# Side-chain substitutions in a nanobody against UPF0235 protein DD714_01125

The target is DD714_01125, a small bacterial protein of the UPF0235 family.

Target sequence: MGLHVRVTPRAKRAAVERLADGGLRVRVTQPPEDGRANAAVIELVAAHFGVPRRAVTIVRGAASRQKLIEIRDG

Starting nanobody (VHH) sequence: QVQLQESGGGLVQAGGSLRLSCTTSGFGNSLSAVSWFRQAPGEEREFVGRIILQDGEIRYADSVKGRFTISRDNAKNTFYLQMNSLKTEDTAVYYCAAFSMTDFRTYWGQGTQVTVSS

Folding the sequences together gives this model.
Amino acid sequence: MGLHVRVTPRAKRAAVERLADGGLRVRVTQPPEDGRANAAVIELVAAHFGVPRRAVTIVRGAASRQKLIEIRDG
Amino acid sequence: QVQLQESGGGLVQAGGSLRLSCTTSGFGNSLSAVSWFRQAPGEEREFVGRIILQDGEIRYADSVKGRFTISRDNAKNTFYLQMNSLKTEDTAVYYCAAFSMTDFRTYWGQGTQVTVSS
């Protein structure tokens, strides 16, 4: 499953919300250029969908606030 | 202590219907999603469908889309899998699985057997 994710780095708290277009807004507390920010995005998306972290892959936009993420169901 | 229990399995003729239940307890507010999987003998466990609890979105595997429906009873922490137009290839042990945000782990029920006869 392909998913468009908009990342808000340096947020006050971590959060995930569904957008009207079917994508997600993911708020992370980490700075935008930190590899930990991408790890936090993966963890939050995985928890939202109830899948292991390894089922979530950033396919495009690793250095961008707009990411394409692939999610494996099983 | 978290618990999941599936029920409602049995023997049904092809073309028939069956409703499975998954009762969850002990998760409090930590549940983020409940999924259904199935496994036939000698095969890998196969994704059937998932409900995401934050927004109610439901996703199905292509093999069951249009025939199976997931729903929830909030009052009882029970999730249902309504299976219609059953085929012999739907024969499997069906499992519910719940993801807990408290420890980032998936918890599995013991499974319920569904057998579809021709």

The site centres on the target's helical stretch from Glu43 to Phe49, followed by Gly50 and Val51 in a loop and Arg53 in a helix. It also takes in strand residues Met1 and Val16 to Arg18, and the tail residues Asp73 and Gly74. Numbering is sequential along each chain and follows no antibody scheme.

All structures and binding outcomes described here are computed predictions rather than measurements. Each round makes one substitution in the nanobody, working from the best design so far and comparing the variant with it.

## Round 1: Phe99His

Phe99His, in CDR3, brings a large predicted loss. The phenylalanine rests against target Ala47 and Gly50, where the helix runs into the loop, whereas the histidine variant has no reliable binding pose. Alanine and glycine offer a low, flat surface to a nonpolar ring, and the smaller, more polar histidine probably covers it less well.

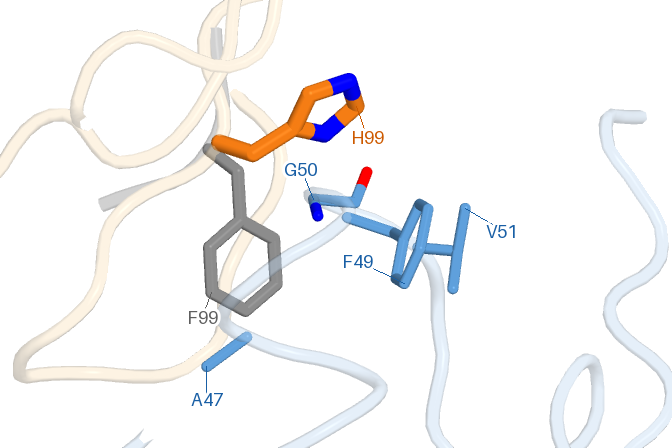
Phe99His laid onto the earlier design's pose, with the old side chain in gray, the new one in orange, and target Ala47, Phe49, Gly50 and Val51 in blue. Each close-up shows one of several predicted models, with close polar atoms joined by dashes; the discussion ignores those that don't recur across predictions.

## Round 2: Asp55Trp

With Asp55Trp in CDR2, predicted affinity falls sharply. The aspartate lies against target Arg18 and forms a salt bridge with it. Tryptophan can stack on arginine in principle, but here the complex becomes uncertain, perhaps because the charge pair is gone.

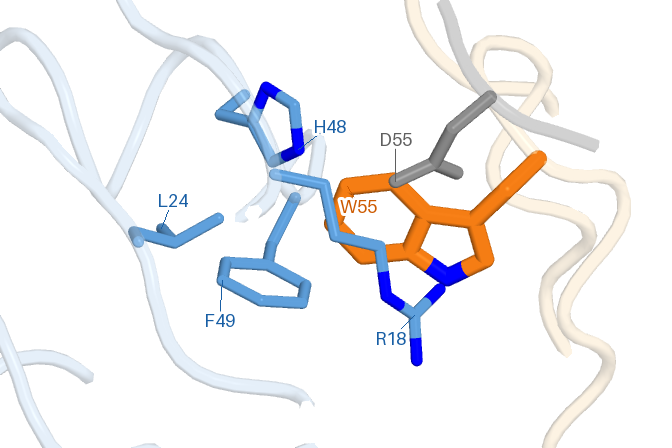
Asp55Trp beside target Arg18, Leu24, His48 and Phe49.

## Round 3: Ser32Leu

Ser32Leu, in CDR1, is far inferior by the score. Serine makes a hydrogen bond to the backbone of target Ala47, and with leucine the nanobody cannot be placed with confidence. Leucine's side chain cannot form that bond and may be too large to sit so near the helix. The starting design remains the best so far.

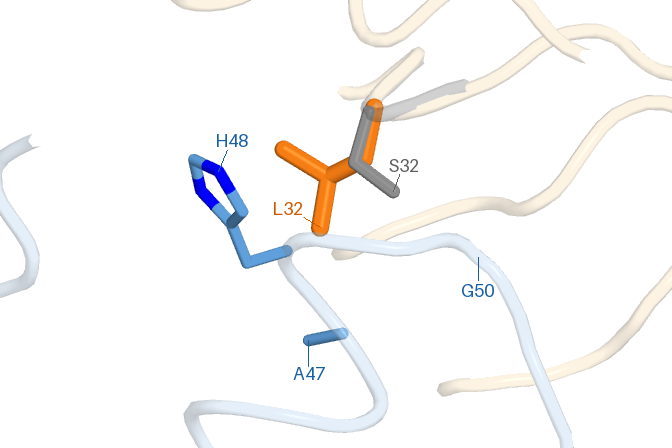
Ser32Leu overlaid on the earlier pose, with target Ala47, His48 and Gly50.

## Round 4: Ile52Val

Ile52Val, in CDR2, gives a predicted gain. Valine sits against target His48 and Phe49 just as isoleucine does, keeping a branched hydrophobic side chain with one carbon fewer. Elsewhere, binder Arg50 loses its hydrogen bond to the backbone of target Asp73. The smaller residue may fit more easily, but the contacts alone do not explain the gain. Val52 is carried forward.

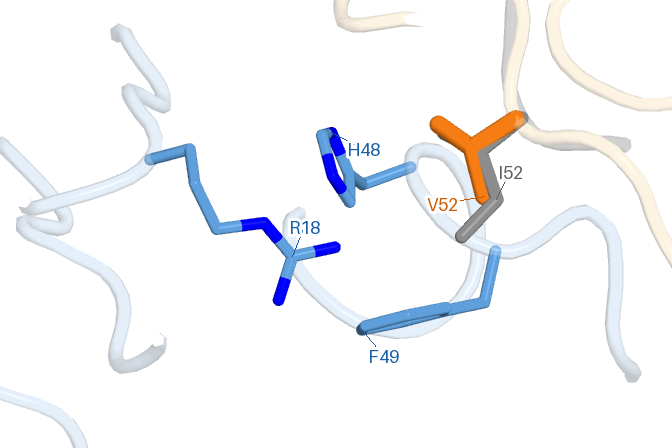
Ile52Val with target Arg18, His48 and Phe49.

## Round 5: Arg50Leu

Predicted affinity falls steeply with Arg50Leu in CDR2. In the best design so far, this arginine leans on target Phe49 and forms a salt bridge with target Asp73. The leucine variant yields no dependable pose. Leucine can imitate the nonpolar stem of arginine, but it lacks the reach and positive charge that the aspartate appears to need.

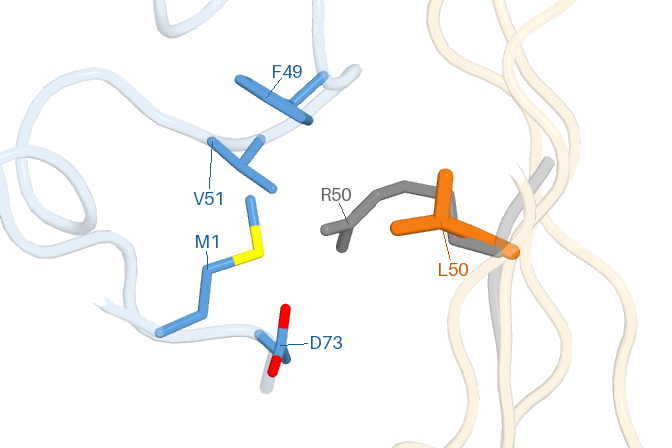
Arg50Leu superimposed on the earlier pose, near target Met1, Phe49, Val51 and Asp73.

## Round 6: Ala33Ser

Ala33Ser, in CDR1, produces a large predicted loss. The alanine only grazes target His48, Phe49 and Gly50, yet adding a single oxygen leaves the binding mode uncertain. Such light contacts do not account for the result, though one possibility is that the hydroxyl becomes buried without a partner.

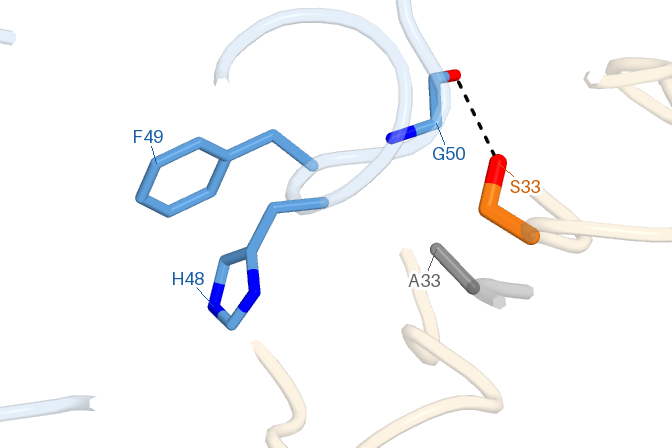
Ala33Ser next to target His48, Phe49 and Gly50.

## Round 7: Thr106Asn

The CDR3 variant Thr106Asn is far inferior by the score. Threonine makes only glancing contact with target Gly50, and the asparagine variant has no trustworthy placement. Again the contacts offer little explanation. Threonine branches close to the backbone, so it might help hold CDR3 in shape in a way that asparagine does not.

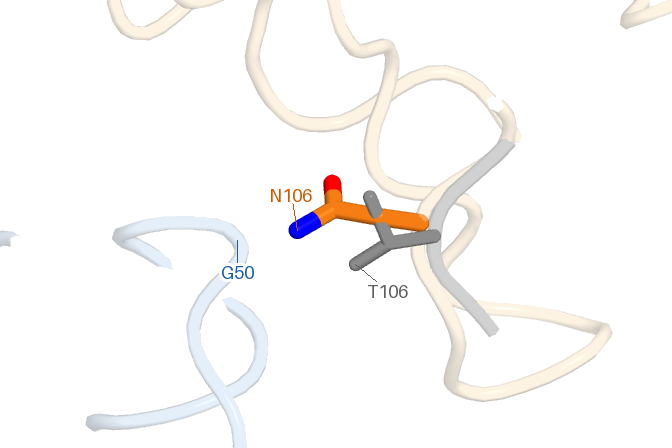
Thr106Asn laid onto the earlier pose, with target Gly50.

## Round 8: Arg50Ile

Arg50Ile leads to a large predicted loss. Arginine's contact with target Phe49 and its salt bridge to target Asp73 give way to an unresolved interface. Two differently shaped hydrophobic residues now fare alike here, which suggests that nonpolar contact cannot stand in for the long, charged side chain.

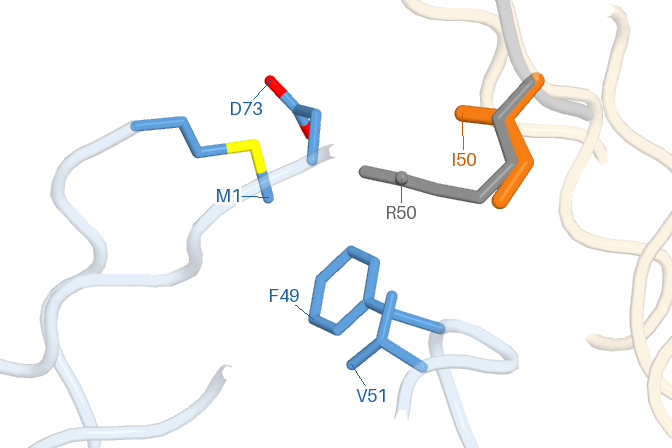
Arg50Ile overlaid on the earlier pose, among target Met1, Phe49, Val51 and Asp73.

## Round 9: Phe99Leu

Phe99Leu makes predicted affinity fall a long way. Leucine preserves the hydrophobic character of the ring that covers target Ala47 and Gly50, but no convincing complex emerges. Histidine is flat but polar, and leucine is nonpolar but not flat, so the two results together imply that this position needs both properties, or simply phenylalanine's full size.

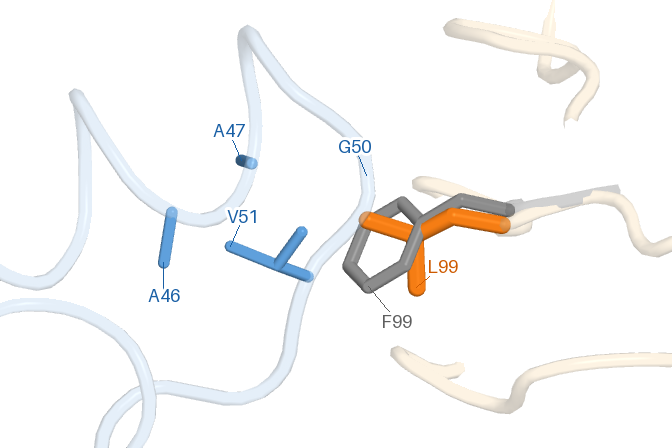
Phe99Leu placed on the earlier pose, with target Ala46, Ala47, Gly50 and Val51.

## Round 10: Glu57Gln

Glu57Gln, in CDR2, leaves predicted affinity essentially unchanged. Glutamate forms a salt bridge with target Arg18, while the neutral glutamine hydrogen bonds to that arginine and lies against it. The negative charge at this position therefore seems dispensable, possibly because binder Asp55 already pairs with the same residue. The substitution is not kept.

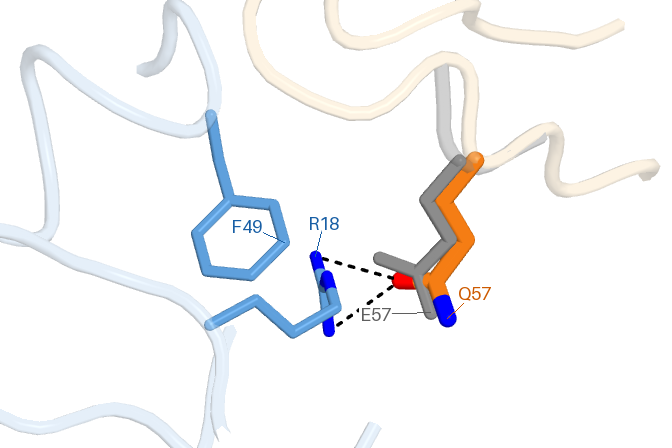
Glu57Gln beside target Arg18 and Phe49.

## Round 11: Ser32Gln

A large predicted loss follows Ser32Gln. Serine bonds to the backbone of target Ala47, and although glutamine can also donate hydrogen bonds, its variant settles into no clear pose. Polarity alone appears insufficient, and the longer chain probably does not fit the gap.

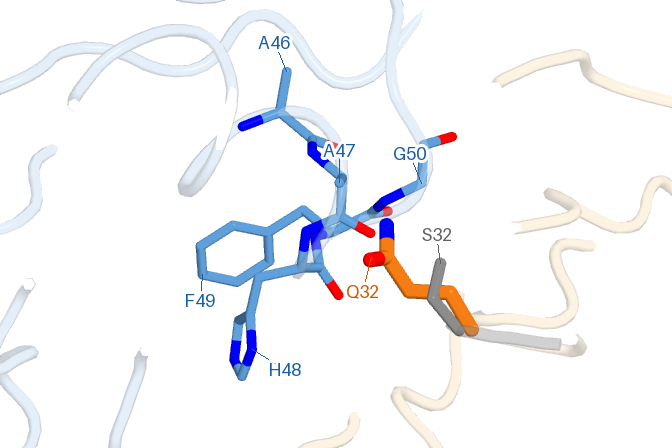
Ser32Gln superimposed on the earlier pose, along target residues Ala46 to Gly50.

## Round 12: Asp55His

By the score, Asp55His is far inferior to the best design so far. A mostly neutral ring replaces the salt-bridge partner of target Arg18, and the nanobody's position becomes uncertain. As with tryptophan, the cause could be the missing charge, the added bulk or both.

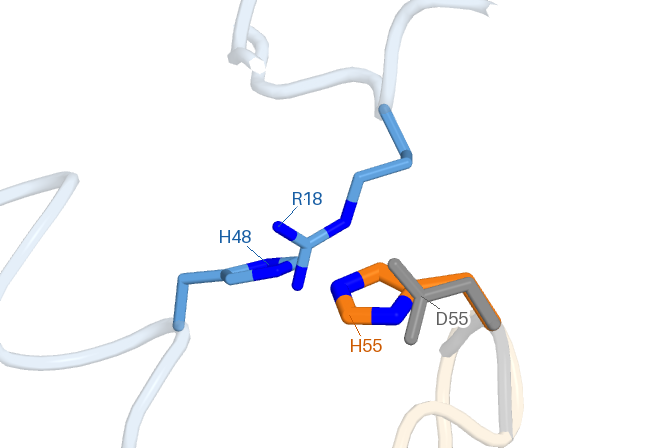
Asp55His laid onto the earlier pose, near target Arg18 and His48.

## Round 13: Glu57Trp

Predicted affinity rises with Glu57Trp. The salt bridge to target Arg18 is exchanged for broader packing across target Met1, Arg18 and Phe49. Elsewhere, binder Arg50 regains its hydrogen bond to the backbone of target Asp73, and binder Phe104 comes to rest against target Arg53.

A wide indole ring suits a patch made of methionine, phenylalanine and the flat face of arginine. Since removing the charge with glutamine makes little difference, the added packing is the likelier source of the gain. Trp57 is carried forward with Val52.

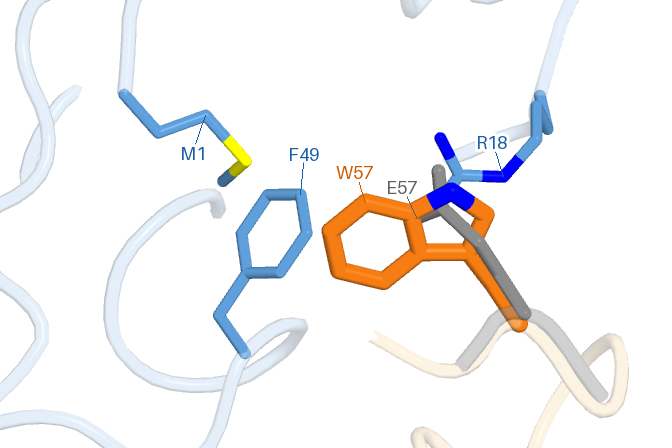
Glu57Trp with target Met1, Arg18 and Phe49.

## Round 14: Ser32Asn

Ser32Asn causes a large predicted loss. The serine's bond to the backbone of target Ala47 has no identifiable replacement, because the variant cannot be positioned reliably. Leucine, glutamine and asparagine differ in polarity but are all larger than serine, which points to limited space as the shared problem.

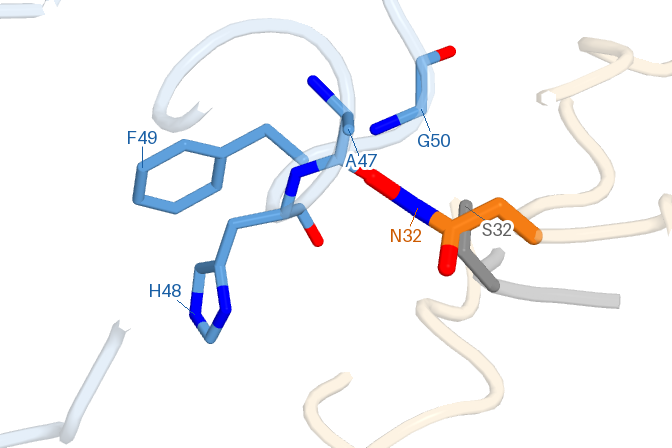
Ser32Asn beside target Ala47, His48, Phe49 and Gly50.

## Round 15: Gln54Gly

Gln54Gly, in CDR2, is inferior by the score. Glutamine spans two parts of the target, hydrogen bonding to the strand backbone at Val16 while both bonding to and resting on helical His48. Glycine keeps no consistent contact with the target. Binder Asp55 picks up a hydrogen bond to target His48, but this apparently does not make up the difference, and Gln54 stays.

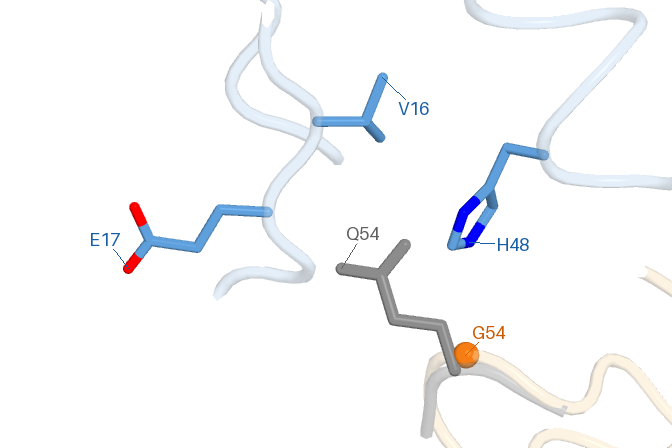
Gln54Gly with target Val16, Glu17 and His48.

## Round 16: Met101Lys

Met101Lys, in CDR3, yields a predicted gain. In the best design so far, methionine only brushes target Ala47, and lysine does the same. The changes lie elsewhere: binder Phe104 adds contact with target Ala46, while binder Gln54 loses its hydrogen bond to target His48.

The lysine's own contacts do not explain the gain. It may tolerate solvent better than methionine, or let CDR3 settle more closely onto the helix. Lys101 is kept.

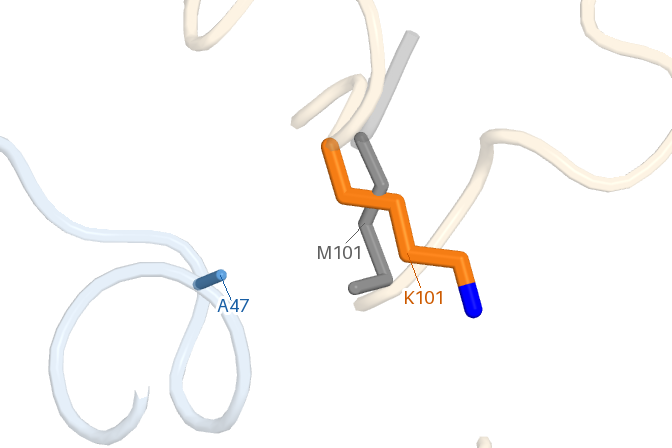
Met101Lys near target Ala47.

## Ile52Val + Glu57Trp + Met101Lys

The best design overall is Ile52Val + Glu57Trp + Met101Lys. It is far superior to the starting design by the score, and its interface is predicted with confidence.

Final sequence: QVQLQESGGGLVQAGGSLRLSCTTSGFGNSLSAVSWFRQAPGEEREFVGRIVLQDGWIRYADSVKGRFTISRDNAKNTFYLQMNSLKTEDTAVYYCAAFSKTDFRTYWGQGTQVTVSS

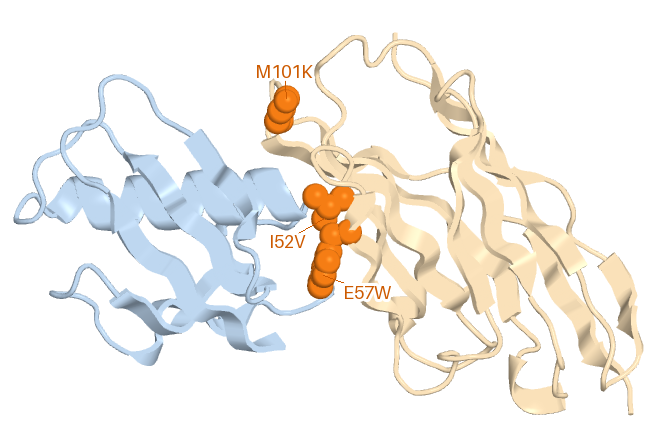
The whole final complex, with the target in pale blue, the binder in pale orange, and the side chains of Ile52Val + Glu57Trp + Met101Lys as orange spheres.

## What this target wants from a binder

The predictions favor aromatic side chains over the target's helix and its surroundings. Binder Phe99 covers target Ala47 and Gly50, Phe104 lies across target Glu43, Ala46, Ala47 and Arg53, and Trp57 spans target Met1, Arg18 and Phe49. Against target His48 and Phe49, a compact valine at binder position 52 is preferred to isoleucine.

They also favor specific polar partners around this packing. Binder Asp55 pairs with target Arg18, and binder Arg50 and Arg59 both pair with target Asp73. Binder Ser32 and Gln54 reach the target backbone at Ala47 and Val16 respectively. The nanobody's framework residues Phe47 and Phe37 meet the target's tail at Asp73 and Gly74, although these two, like Arg59 and Phe104, are untested by substitution.

In the binder, the predictions argue against enlarging Ser32, replacing the charges at 50 and 55 with hydrophobic or ring side chains, shrinking Phe99, or removing the side chain of Gln54. Light contact is no guarantee that a position is free to change: lysine is favored at 101, but Ala33Ser and Thr106Asn each carry a large predicted loss.